# Changing an antibody Fv against an inositol monophosphatase family protein

Target, an inositol monophosphatase family protein: MTQRLHLVFGGELVTPERTEFKNVDDIHIVGMFPDYQSAHDAWKAEAQRTVDNAHMRYFIAHIHRLRDEEAEASPTEELG

Starting design, an antibody Fv: VH: EVKLVESGGGLVQPGGSLRLSCATSGFTFSDYHMAWVRQPPGKALEWLAFIFRAAYEGTTDYSASVKGRFTISRDNSQSILYLQMNTLRAEDSATYYCARWESGIGSYIYWGQGTLVTVSA VL: QVLMTQTPLSLPVSLGDQASISCRSSQSLLNDKGNNKLEWYLQKPGQSPKLLIYKASNRASGVPDRFSGSGSGTDFTLKISRVEAEDLGVYYCFQGLGFPRTFGGGTKLEIK

Predicted starting complex, target first:
């Protein structure tokens, strides 16, 4: 199985309707995970832990796409 | 005025299926987490299932008693919460309530009046 | 799963009595913000549950001050200083810390 890295992170948003963080320095880095399922489990645990705070949001970033891009092109090339 | 109205209860045989609905009004439904809670006749309240607000893309959780048999879902465009109940058993006989999660206090303030499900041969 | 144990199961009272209901959880309900995620609900006959207390000790809007909640960690108490007729029904404690959420078994407050 090929390692497909996922980053889980989150923090307090300015409003629940937007994805702008109130303070970028306070972003919680949960961890890097070797597959989507392990990342999703961690993301869900944080969503459940912070359910009382409507401004808290957690995200999964598909970091493996950047590594795939590095294998084919310059590390400065974009992709989301 | 926040309003929650359950429907879809009734008599069903063991092993059967039933879908409950919770019609909501008076608030922006997609912004709220929602839950189902049941109460067998003469017994305690039992928390059953939870669905996160629309931004959490269908994230759910269940009590052990119904996991794998029941499915909570939502239609955010129509402001309706659902509970699909499969493989029904006699012990699933209860009044079923929907409730809205209040993130500011972390509690359930708004409840429906309930819909009765009876599972009987 | 967090187990919630309520005592007593039935609490007969006369109007005007003081009443006390206990709830014990199988694990601490204190969250990482320092809040006890313990709630009390009252269910009157034929009605849906009504929130009385949240975060162990905060009265919900419209709840009379004769209701008070206390406790921390695993041991919690609901007190009613002078029972009135509208207080009769079944009281439930509820933990809002872990998934799945869980209710206690209920305490029926009833007239002697």
């Amino acid at each position: 199985m090929t390692q497909r890295l996922h980053l889980v992170f989150g923090g307090e948003l300015v409003t629940p309707e937007r994805t702008e963080f109130k303070n970028v320095d306070d972003i919680h880095i949960v961890g890097m995970f070797p597959d989507y399922q392990s990342a999703h489990d961690a993301w869900k645990a944080e969503a459940q832990r912070t359910v009382d705070n409507a401004h808290m949001r957690y995200f999964i970033a598909h970091i493996h796409r950047l590594r795939d891009e590095e294998a084919e092109a310059s590390p400065t090339e974009e992709l989301g | 005025e926040v309003k929650l109205v359950e429907s879809g209860g009734g008599l069903v045989q063991p092993g059967g299926s039933l879908r409950l609905s919770c019609a909501t009004s008076g608030f922006t439904f997609s912004d709220y987490h929602m839950a189902w809670v049941r109460q067998p006749p003469g017994k305690a309240l039992e928390w059953l299932a939870f669905i996160f607000r629309a931004a959490y893309e269908g994230t759910t959780d269940y009590s052990a008693s119904v996991k794998g048999r029941f499915t909570i879902s939502r239609d955010n465009s129509q402001s309706i919460l659902y509970l699909q109940m499969n493989t029904l058993r006699a012990e699933d006989s209860a009044t079923y309530y929907c409730a809205r999660w209040e993130s500011g206090i972390g509690s359930y303030i708004y409840w429906g009046q309930g819909t009765l499900v009876t599972v009987s041969a | 799963q967090v187990l919630m144990t309520q005592t007593p199961l039935s609490l007969p009272v006369s109007l005007g009595d003081q009443a006390s209901i206990s709830c014990r959880s199988s694990q601490s309900l204190l969250n990482d913000k320092g809040n006890n995620k313990l709630e009390w609900y009252l269910q009157k006959p034929g009605q849906s549950p009504k929130l009385l207390i949240y975060k162990a000790s905060n009265r919900a809007s419209g709840v009379p001050d004769r209701f008070s909640g206390s406790g921390s960690g695993t041991d919690f108490t609901l007190k009613i200083s002078r029972v009135e007729a509208e207080d009769l029904g079944v009281y439930y404690c509820f933990q809002g810390l872990g998934f799945p959420r869980t209710f206690g078994g209920g305490t029926k407050l009833e007239i002697k």

Every structure and binding outcome below is computed, not measured, and may be wrong. Binder residues carry the prefix H: or L:, residues without a prefix belong to the target, and numbering runs sequentially along each chain.

## 1. H:F50S, H:F52E and L:F99L

The first mutant changes three phenylalanines. In the starting design, H:F50 and H:F52 sit in CDR-H2. H:F50 packs against V51, and H:F52 covers A47, Q48 and V51. L:F99, in CDR-L3, rests on Q48.

The binder is changed by H:F50S, H:F52E and L:F99L. What follows for binding is a large predicted impairment, so the starting design remains the working design.

The model gives no reliable placement for the three new residues, so their contacts cannot be read. A likely reason is that small, polar serine and charged glutamate are poor replacements for aromatic rings on a largely nonpolar patch. The trial cannot say which change costs most.

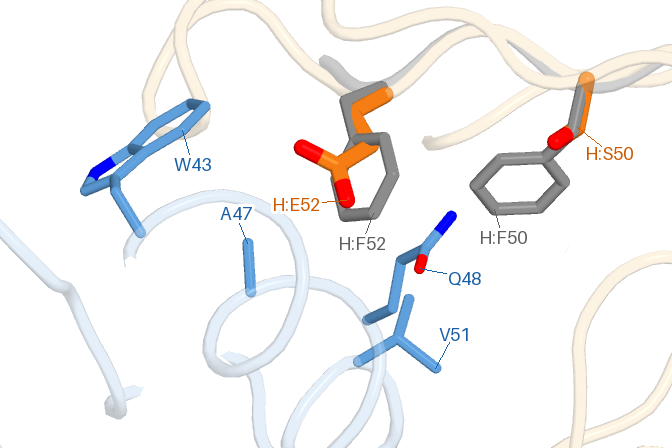
Close-up of H:F50S and H:F52E, laid onto the earlier design's pose, near W43, A47, Q48 and V51; old side chains are gray, new ones orange and target residues blue. Dashes in these pictures mark polar contacts in a single prediction; the text counts only contacts that most of the models share.

## 2. H:S30G and H:S103F

H:S30, in CDR-H1, has no steady contact with the target. H:S103, in CDR-H3, makes only slight contact with V51, D52 and A54.

When introduced into this binder, H:S30G and H:S103F together are predicted to improve binding to the target. The mutant becomes the working design.

H:F103 now packs against D52, N53 and A54, while H:G30 still touches nothing steadily. Elsewhere, the side chains of H:H33 and H:R53 gain H-bonds to the backbones of V51 and A54, and H:A55 packs on R57. The larger aromatic surface at H:103 probably helps, though the two changes were not tested apart.

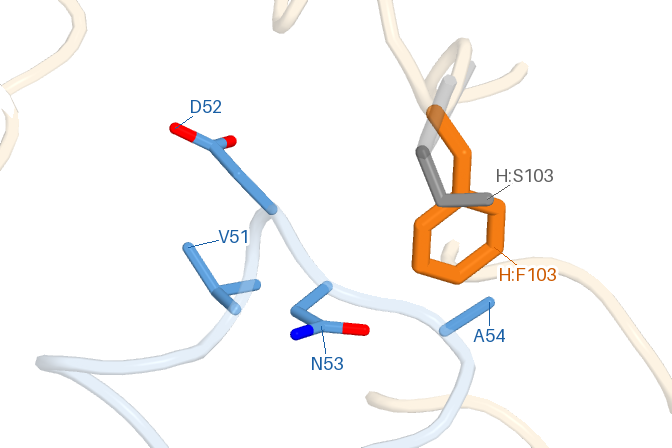
Close-up of H:S103F near V51, D52, N53 and A54.

## 3. H:R53S, H:A55S and L:N31K

H:R53, in CDR-H2, H-bonds to the backbone of A54 but lies close to R57, which has the same charge. Its neighbor H:A55 packs on R57. L:N31, in CDR-L1, just grazes D52.

Under H:R53S, H:A55S and L:N31K, the interface with the target is predicted to become weaker. The mutant is set aside.

H:S53 has no steady contact, and H:S55 has only a slight one with R57. L:K31 does gain a salt bridge with D52 and an H-bond to the backbone of R49, but H:H33 loses its H-bond to V51. Serine is shorter than arginine, which may explain the lost H-bond at A54. The new light-chain contacts evidently do not make up the difference in the prediction.

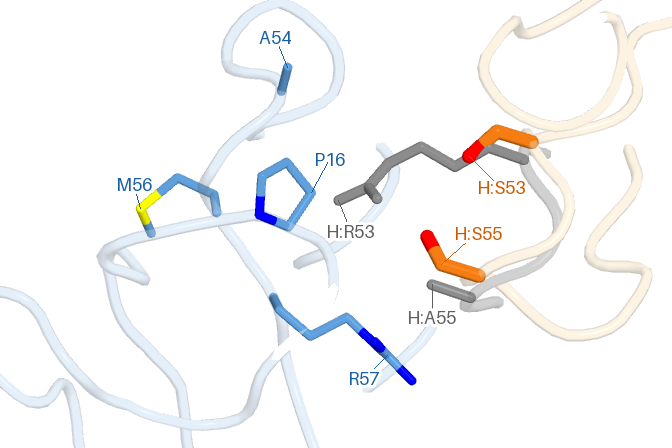
Close-up of H:R53S and H:A55S near P16, A54, M56 and R57.

## 4. H:Y56H and H:G106Y

H:Y56, in CDR-H2, packs on W43 and A47, and its side chain H-bonds to the backbone of M56. H:G106, in CDR-H3, lies at the edge of D52 with little contact.

The binder is changed by H:Y56H and H:G106Y. What follows for binding is again a large predicted impairment, and the working design stands.

Neither new residue is placed reliably, so the model offers no contacts to interpret. Histidine is smaller and more polar than tyrosine, which may suit the surface of W43 and A47 less well. The bulk added at H:106 could equally be responsible.

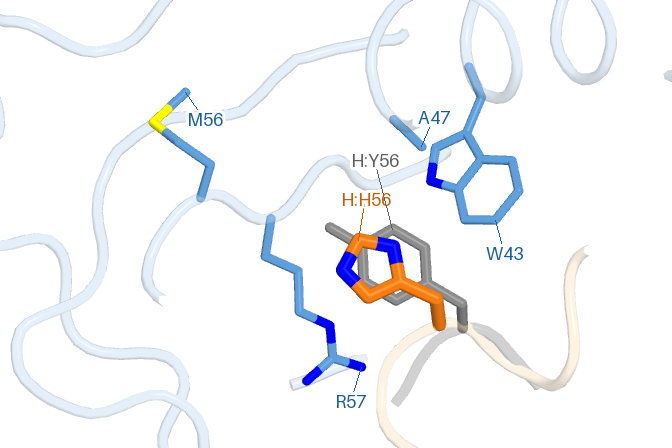
Close-up of H:Y56H near W43, A47, M56 and R57.

## 5. H:R53K, H:Y56I and L:R101K

Two of these positions are familiar: H:R53 holds the backbone of A54 near like-charged R57, and H:Y56 contacts W43, A47 and the backbone of M56. L:R101, in CDR-L3, only brushes V51.

When introduced into this binder, H:R53K, H:Y56I and L:R101K are predicted to improve binding to the target. This mutant becomes the working design.

H:K53 keeps the H-bond to the A54 backbone, without the close approach to R57. H:I56 keeps only the packing on W43, and L:K101 is as marginal as before. H:W101 gains an H-bond and packing with D52, while L:K37 loses its salt bridge there. Isoleucine is nonpolar, which plausibly suits W43, but the contacts are a mixture of gains and losses and do not settle the cause.

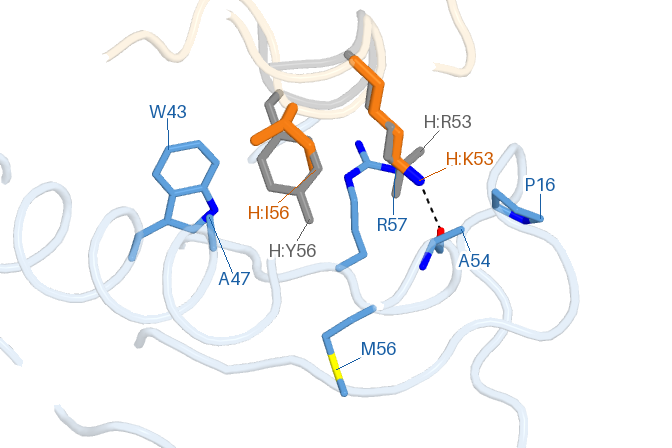
Close-up of H:R53K and H:Y56I near P16, W43, A47, A54, M56 and R57.

## 6. H:A55V and H:W101H

H:A55 now reaches R57 through a backbone H-bond. H:W101, in CDR-H3, packs on V51 and D52 and H-bonds to D52.

Under H:A55V and H:W101H, the interface with the target is predicted to become stronger. The mutant is carried forward as the working design.

H:V55 packs its side chain on R57. H:H101 gives up V51 but keeps both the H-bond and the packing at D52, and L:K37 regains its salt bridge with D52. Histidine is polar and can carry positive charge, so it is a plausible partner for an acidic residue. How the gain divides between the two changes is unknown.

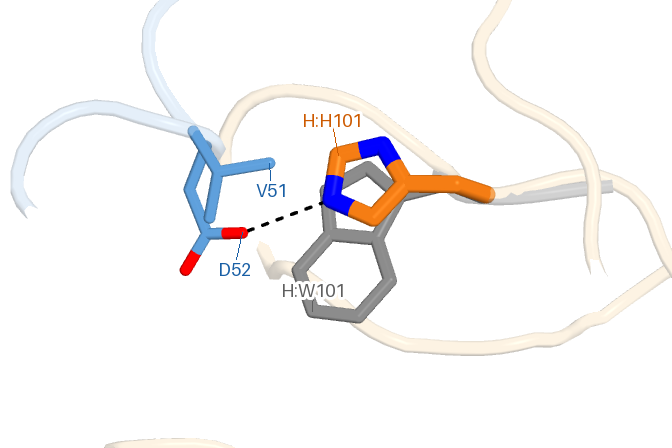
Close-up of H:W101H near V51 and D52.

## 7. H:F50Y, H:T59D and L:D32Q

H:F50 packs on V51. H:T59, in CDR-H2, lies against W43 and K44. L:D32, in CDR-L1, forms a salt bridge with R49.

The binder is changed by H:F50Y, H:T59D and L:D32Q. What follows for binding is predicted to be severe impairment, and the working design is kept.

On paper, much looks sound. H:Y50 still packs on V51, and H:D59 stays on W43 while gaining a salt bridge with K44 and an H-bond to H40. L:Q32 is neutral, so it offers R49 an H-bond in place of a charge pair. That loss may contribute, but the contacts do not explain so large a drop.

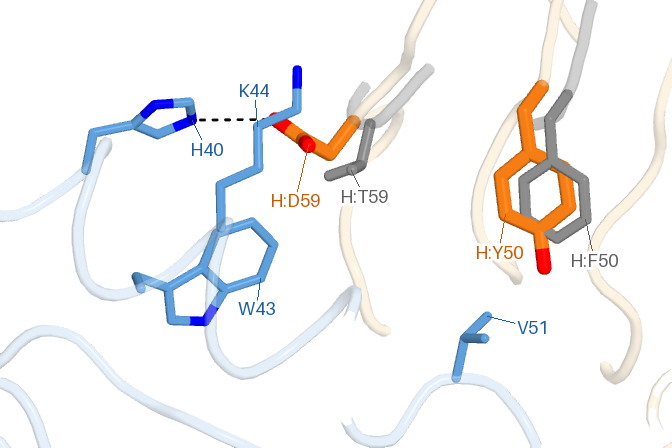
Close-up of H:F50Y and H:T59D near H40, W43, K44 and V51.

## 8. H:F103Y and H:G106K

H:F103 packs on D52, N53 and A54, and H:G106 sits lightly beside D52.

When introduced into this binder, H:F103Y and H:G106K are predicted to impair binding to the target by a wide margin. The working design is unchanged.

H:Y103 keeps D52 and A54 but loses N53. H:K106 finds no steady contact despite the acidic residue nearby, and H:H101 loses both its H-bond and its packing at D52. The added hydroxyl or the long charged chain may disturb this loop; the trial does not separate them.

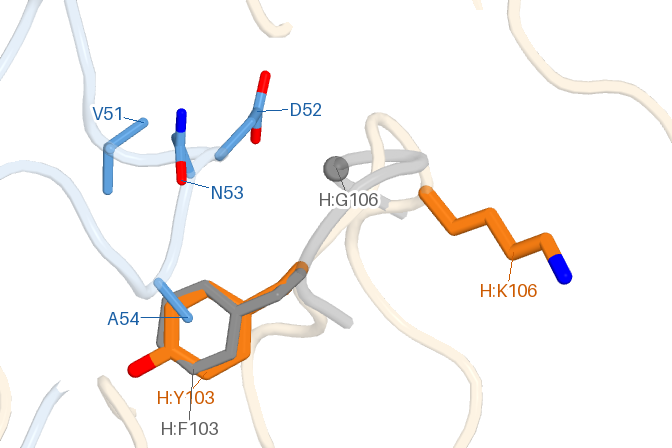
Close-up of H:F103Y and H:G106K near V51, D52, N53 and A54.

## 9. H:F52Y, H:F103T and H:G106D

H:F52 packs on A47, Q48 and V51. H:F103 covers D52, N53 and A54, with H:G106 at the edge of D52.

Under H:F52Y, H:F103T and H:G106D, the interface with the target is predicted to become much weaker. Nothing is carried forward.

No changed residue has a trustworthy position in the model. One likely contributor is charge, since H:D106 would put a negative group near negative D52. Threonine also offers far less surface than phenylalanine.

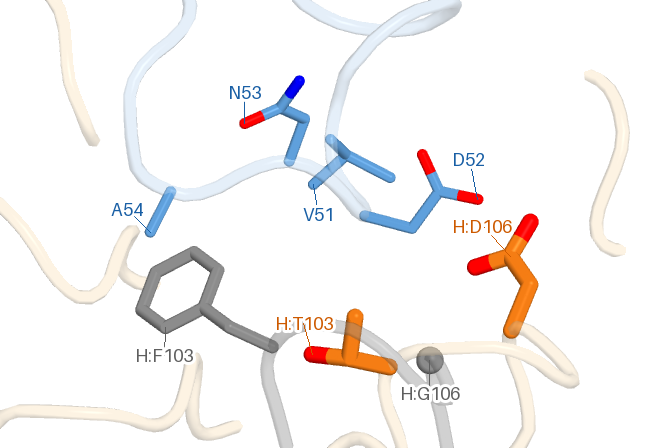
Close-up of H:F103T and H:G106D near V51, D52, N53 and A54.

## 10. H:F50I and L:D32T

Here H:F50 packs on V51, and L:D32 pairs with R49.

The binder is changed by H:F50I and L:D32T. What follows for binding is another large predicted impairment, leaving the working design in place.

H:I50 makes only slight contact with V51, and L:T32 has no steady contact at all. Threonine has no charge to offer R49, and isoleucine lacks the aromatic ring. H:H101 does gain packing on V51, which is evidently not enough in the prediction.

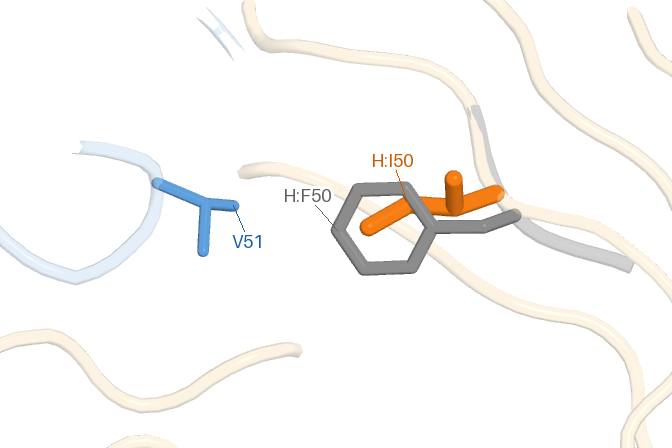
Close-up of H:F50I near V51.

## 11. H:F50Y and H:F52M

These CDR-H2 neighbors share V51, and H:F52 also covers A47 and Q48.

When introduced into this binder, H:F50Y and H:F52M are predicted to impair binding to the target strongly. The working design stays.

H:Y50 now H-bonds to Q48 instead of packing on V51. H:M52 keeps all three of its predecessor's contacts, and H:H101 no longer packs on D52. Tyrosine's polar hydroxyl may draw it away from nonpolar V51, but methionine's loss of aromaticity could matter too.

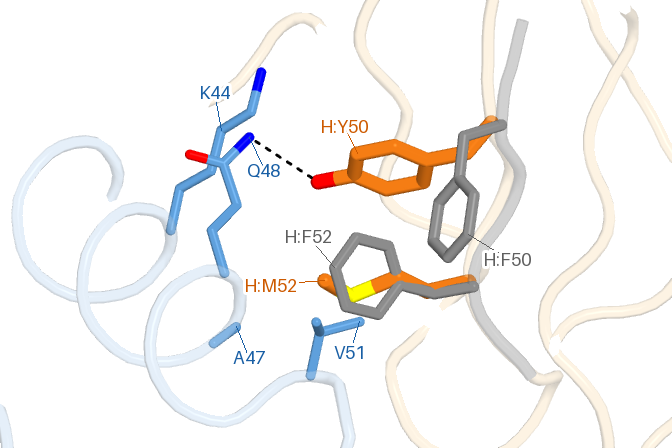
Close-up of H:F50Y and H:F52M near K44, A47, Q48 and V51.

## 12. H:V55A, H:H101L and H:F103V

H:V55 packs on R57, H:H101 H-bonds to and packs on D52, and H:F103 packs on D52, N53 and A54.

Under H:V55A, H:H101L and H:F103V, the interface with the target is predicted to become far weaker. The mutant is dropped.

The new residues cannot be placed with confidence. Leucine cannot H-bond through its side chain, so the H:H101 link to D52 would be lost. Both other changes shrink the side chain, and any of the three may matter.

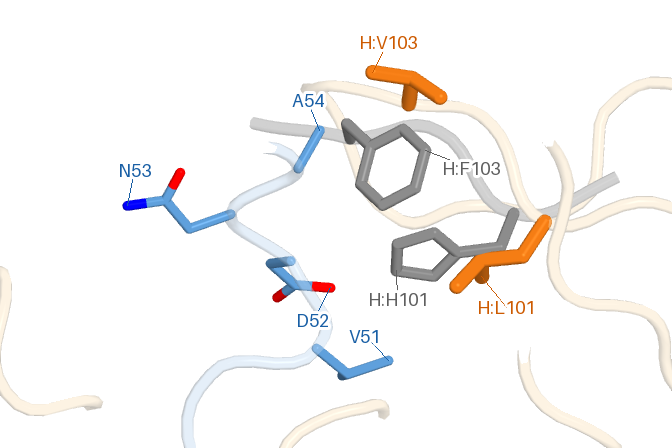
Close-up of H:H101L and H:F103V near V51, D52, N53 and A54.

## 13. H:V55W, H:T59L and H:H101K

The old residues are H:V55 on R57, H:T59 on W43 and K44, and H:H101 on D52.

The binder is changed by H:V55W, H:T59L and H:H101K. What follows for binding is predicted impairment, and the working design holds.

H:W55 packs on E17 and touches R57 only through a backbone H-bond. H:L59 keeps both old contacts, and H:K101 forms a salt bridge with D52. However, the backbone H-bonds of H:T60 to K44 and of H:G104 to D52 disappear. Tryptophan's bulk may have shifted CDR-H2, though this is uncertain.

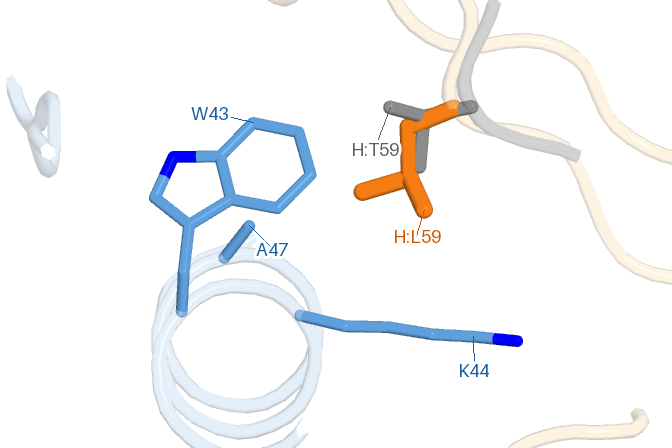
Close-up of H:T59L near W43, K44 and A47.

## 14. H:H101Y and L:K37Y

Both old residues address D52: H:H101 by H-bond and packing, and L:K37, in CDR-L1, by a salt bridge.

When introduced into this binder, H:H101Y and L:K37Y are predicted to have about no net effect on binding to the target. The working design is retained.

H:Y101 packs on V51 and D52, while L:Y37 H-bonds to and packs on D52. L:K55 gains a salt bridge with D52, and H:F103 loses N53. Tyrosine is both aromatic and polar, so it can plausibly replace some of what was lost.

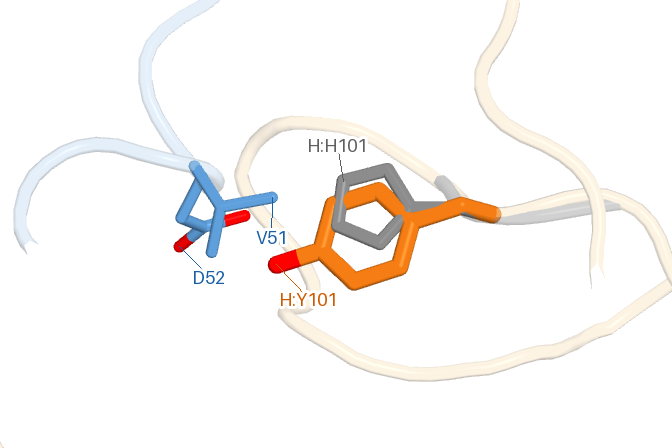
Close-up of H:H101Y near V51 and D52.

## 15. H:H33N and L:D32K

H:H33, in CDR-H1, packs on V51 and H-bonds to its backbone. L:D32 pairs with R49.

Under H:H33N and L:D32K, the interface with the target is predicted to become weaker. The working design remains.

H:N33 scarcely reaches V51, and L:K32 sets a positive charge close to positive R49. That repulsion is a likely cost, alongside the lost contact at V51.

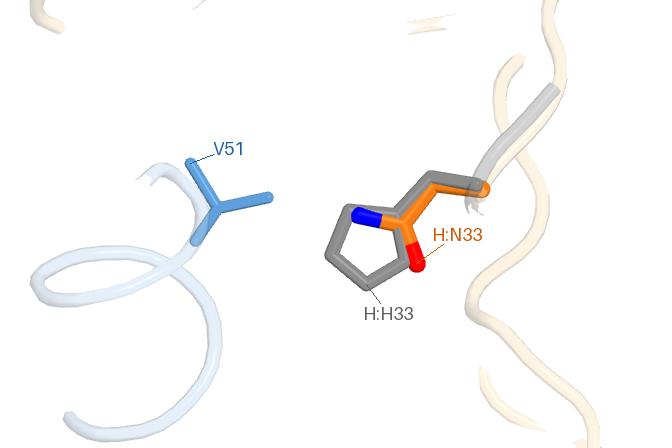
Close-up of H:H33N near V51.

## 16. H:H33K and L:F99Y

H:H33 again holds V51, and L:F99 packs on Q48 and V51.

The binder is changed by H:H33K and L:F99Y. What follows for binding is a large predicted impairment, so the working design does not change.

Neither residue is placed reliably. Lysine is a flexible, charged replacement for an aromatic ring beside nonpolar V51, which may be part of the reason.

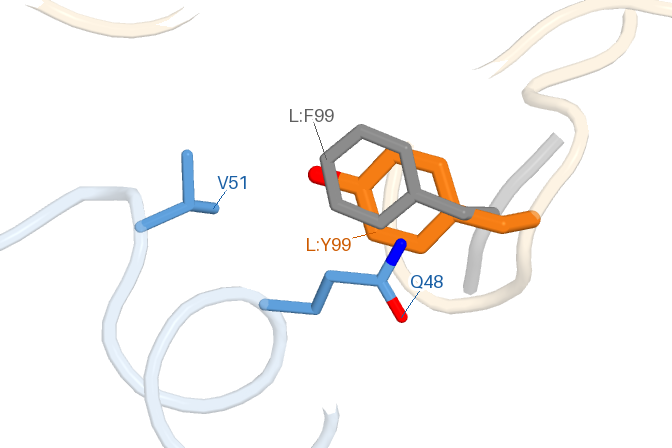
Close-up of L:F99Y, laid onto the earlier design's pose, near Q48 and V51.

## The final design

The best design is the mutant from trial 6. It differs from the start by H:S30G, H:R53K, H:A55V, H:Y56I, H:W101H, H:S103F and L:R101K, and its predicted binding is far better.

Final design: VH: EVKLVESGGGLVQPGGSLRLSCATSGFTFGDYHMAWVRQPPGKALEWLAFIFKAVIEGTTDYSASVKGRFTISRDNSQSILYLQMNTLRAEDSATYYCARHEFGIGSYIYWGQGTLVTVSA VL: QVLMTQTPLSLPVSLGDQASISCRSSQSLLNDKGNNKLEWYLQKPGQSPKLLIYKASNRASGVPDRFSGSGSGTDFTLKISRVEAEDLGVYYCFQGLGFPKTFGGGTKLEIK

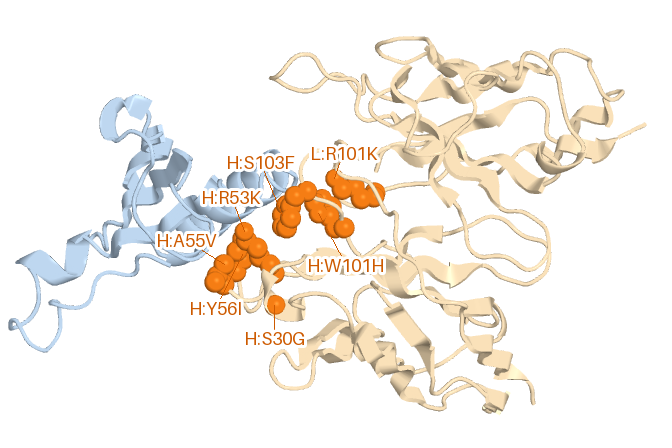
The whole final complex, with the target pale blue, the binder pale orange and the side chains that differ from the start shown as orange spheres.

## What this target wants from a binder

No change was tested alone, so these lessons are what the predictions favor, not proven rules.

The center is V51 with A47 and Q48. The predictions favor phenylalanine at H:50, H:52 and L:99; every replacement tried there came in a weaker mutant, even when contacts survived. Histidine at H:33 completes this patch, and neither asparagine nor lysine served in its place.

At the D52 to A54 loop, H:103 favors phenylalanine over serine, tyrosine, threonine or valine. H:101 should offer D52 a polar partner: histidine is favored, and tyrosine may do as well. L:K37 adds a salt bridge there, though tyrosine was tolerated alongside H:Y101. Glycine is the safer choice at H:106.

At the edges, L:D32 suits R49, and neutral or positive replacements are best avoided. Lysine at H:53 holds the A54 backbone, a modest valine at H:55 packs on R57, and isoleucine at H:56 rests on W43. Threonine at H:59 is worth keeping, since neither aspartate nor leucine came with a gain. Above all, a new salt bridge or H-bond does not guarantee stronger predicted binding if the packing around V51 or the contacts with D52 are disturbed.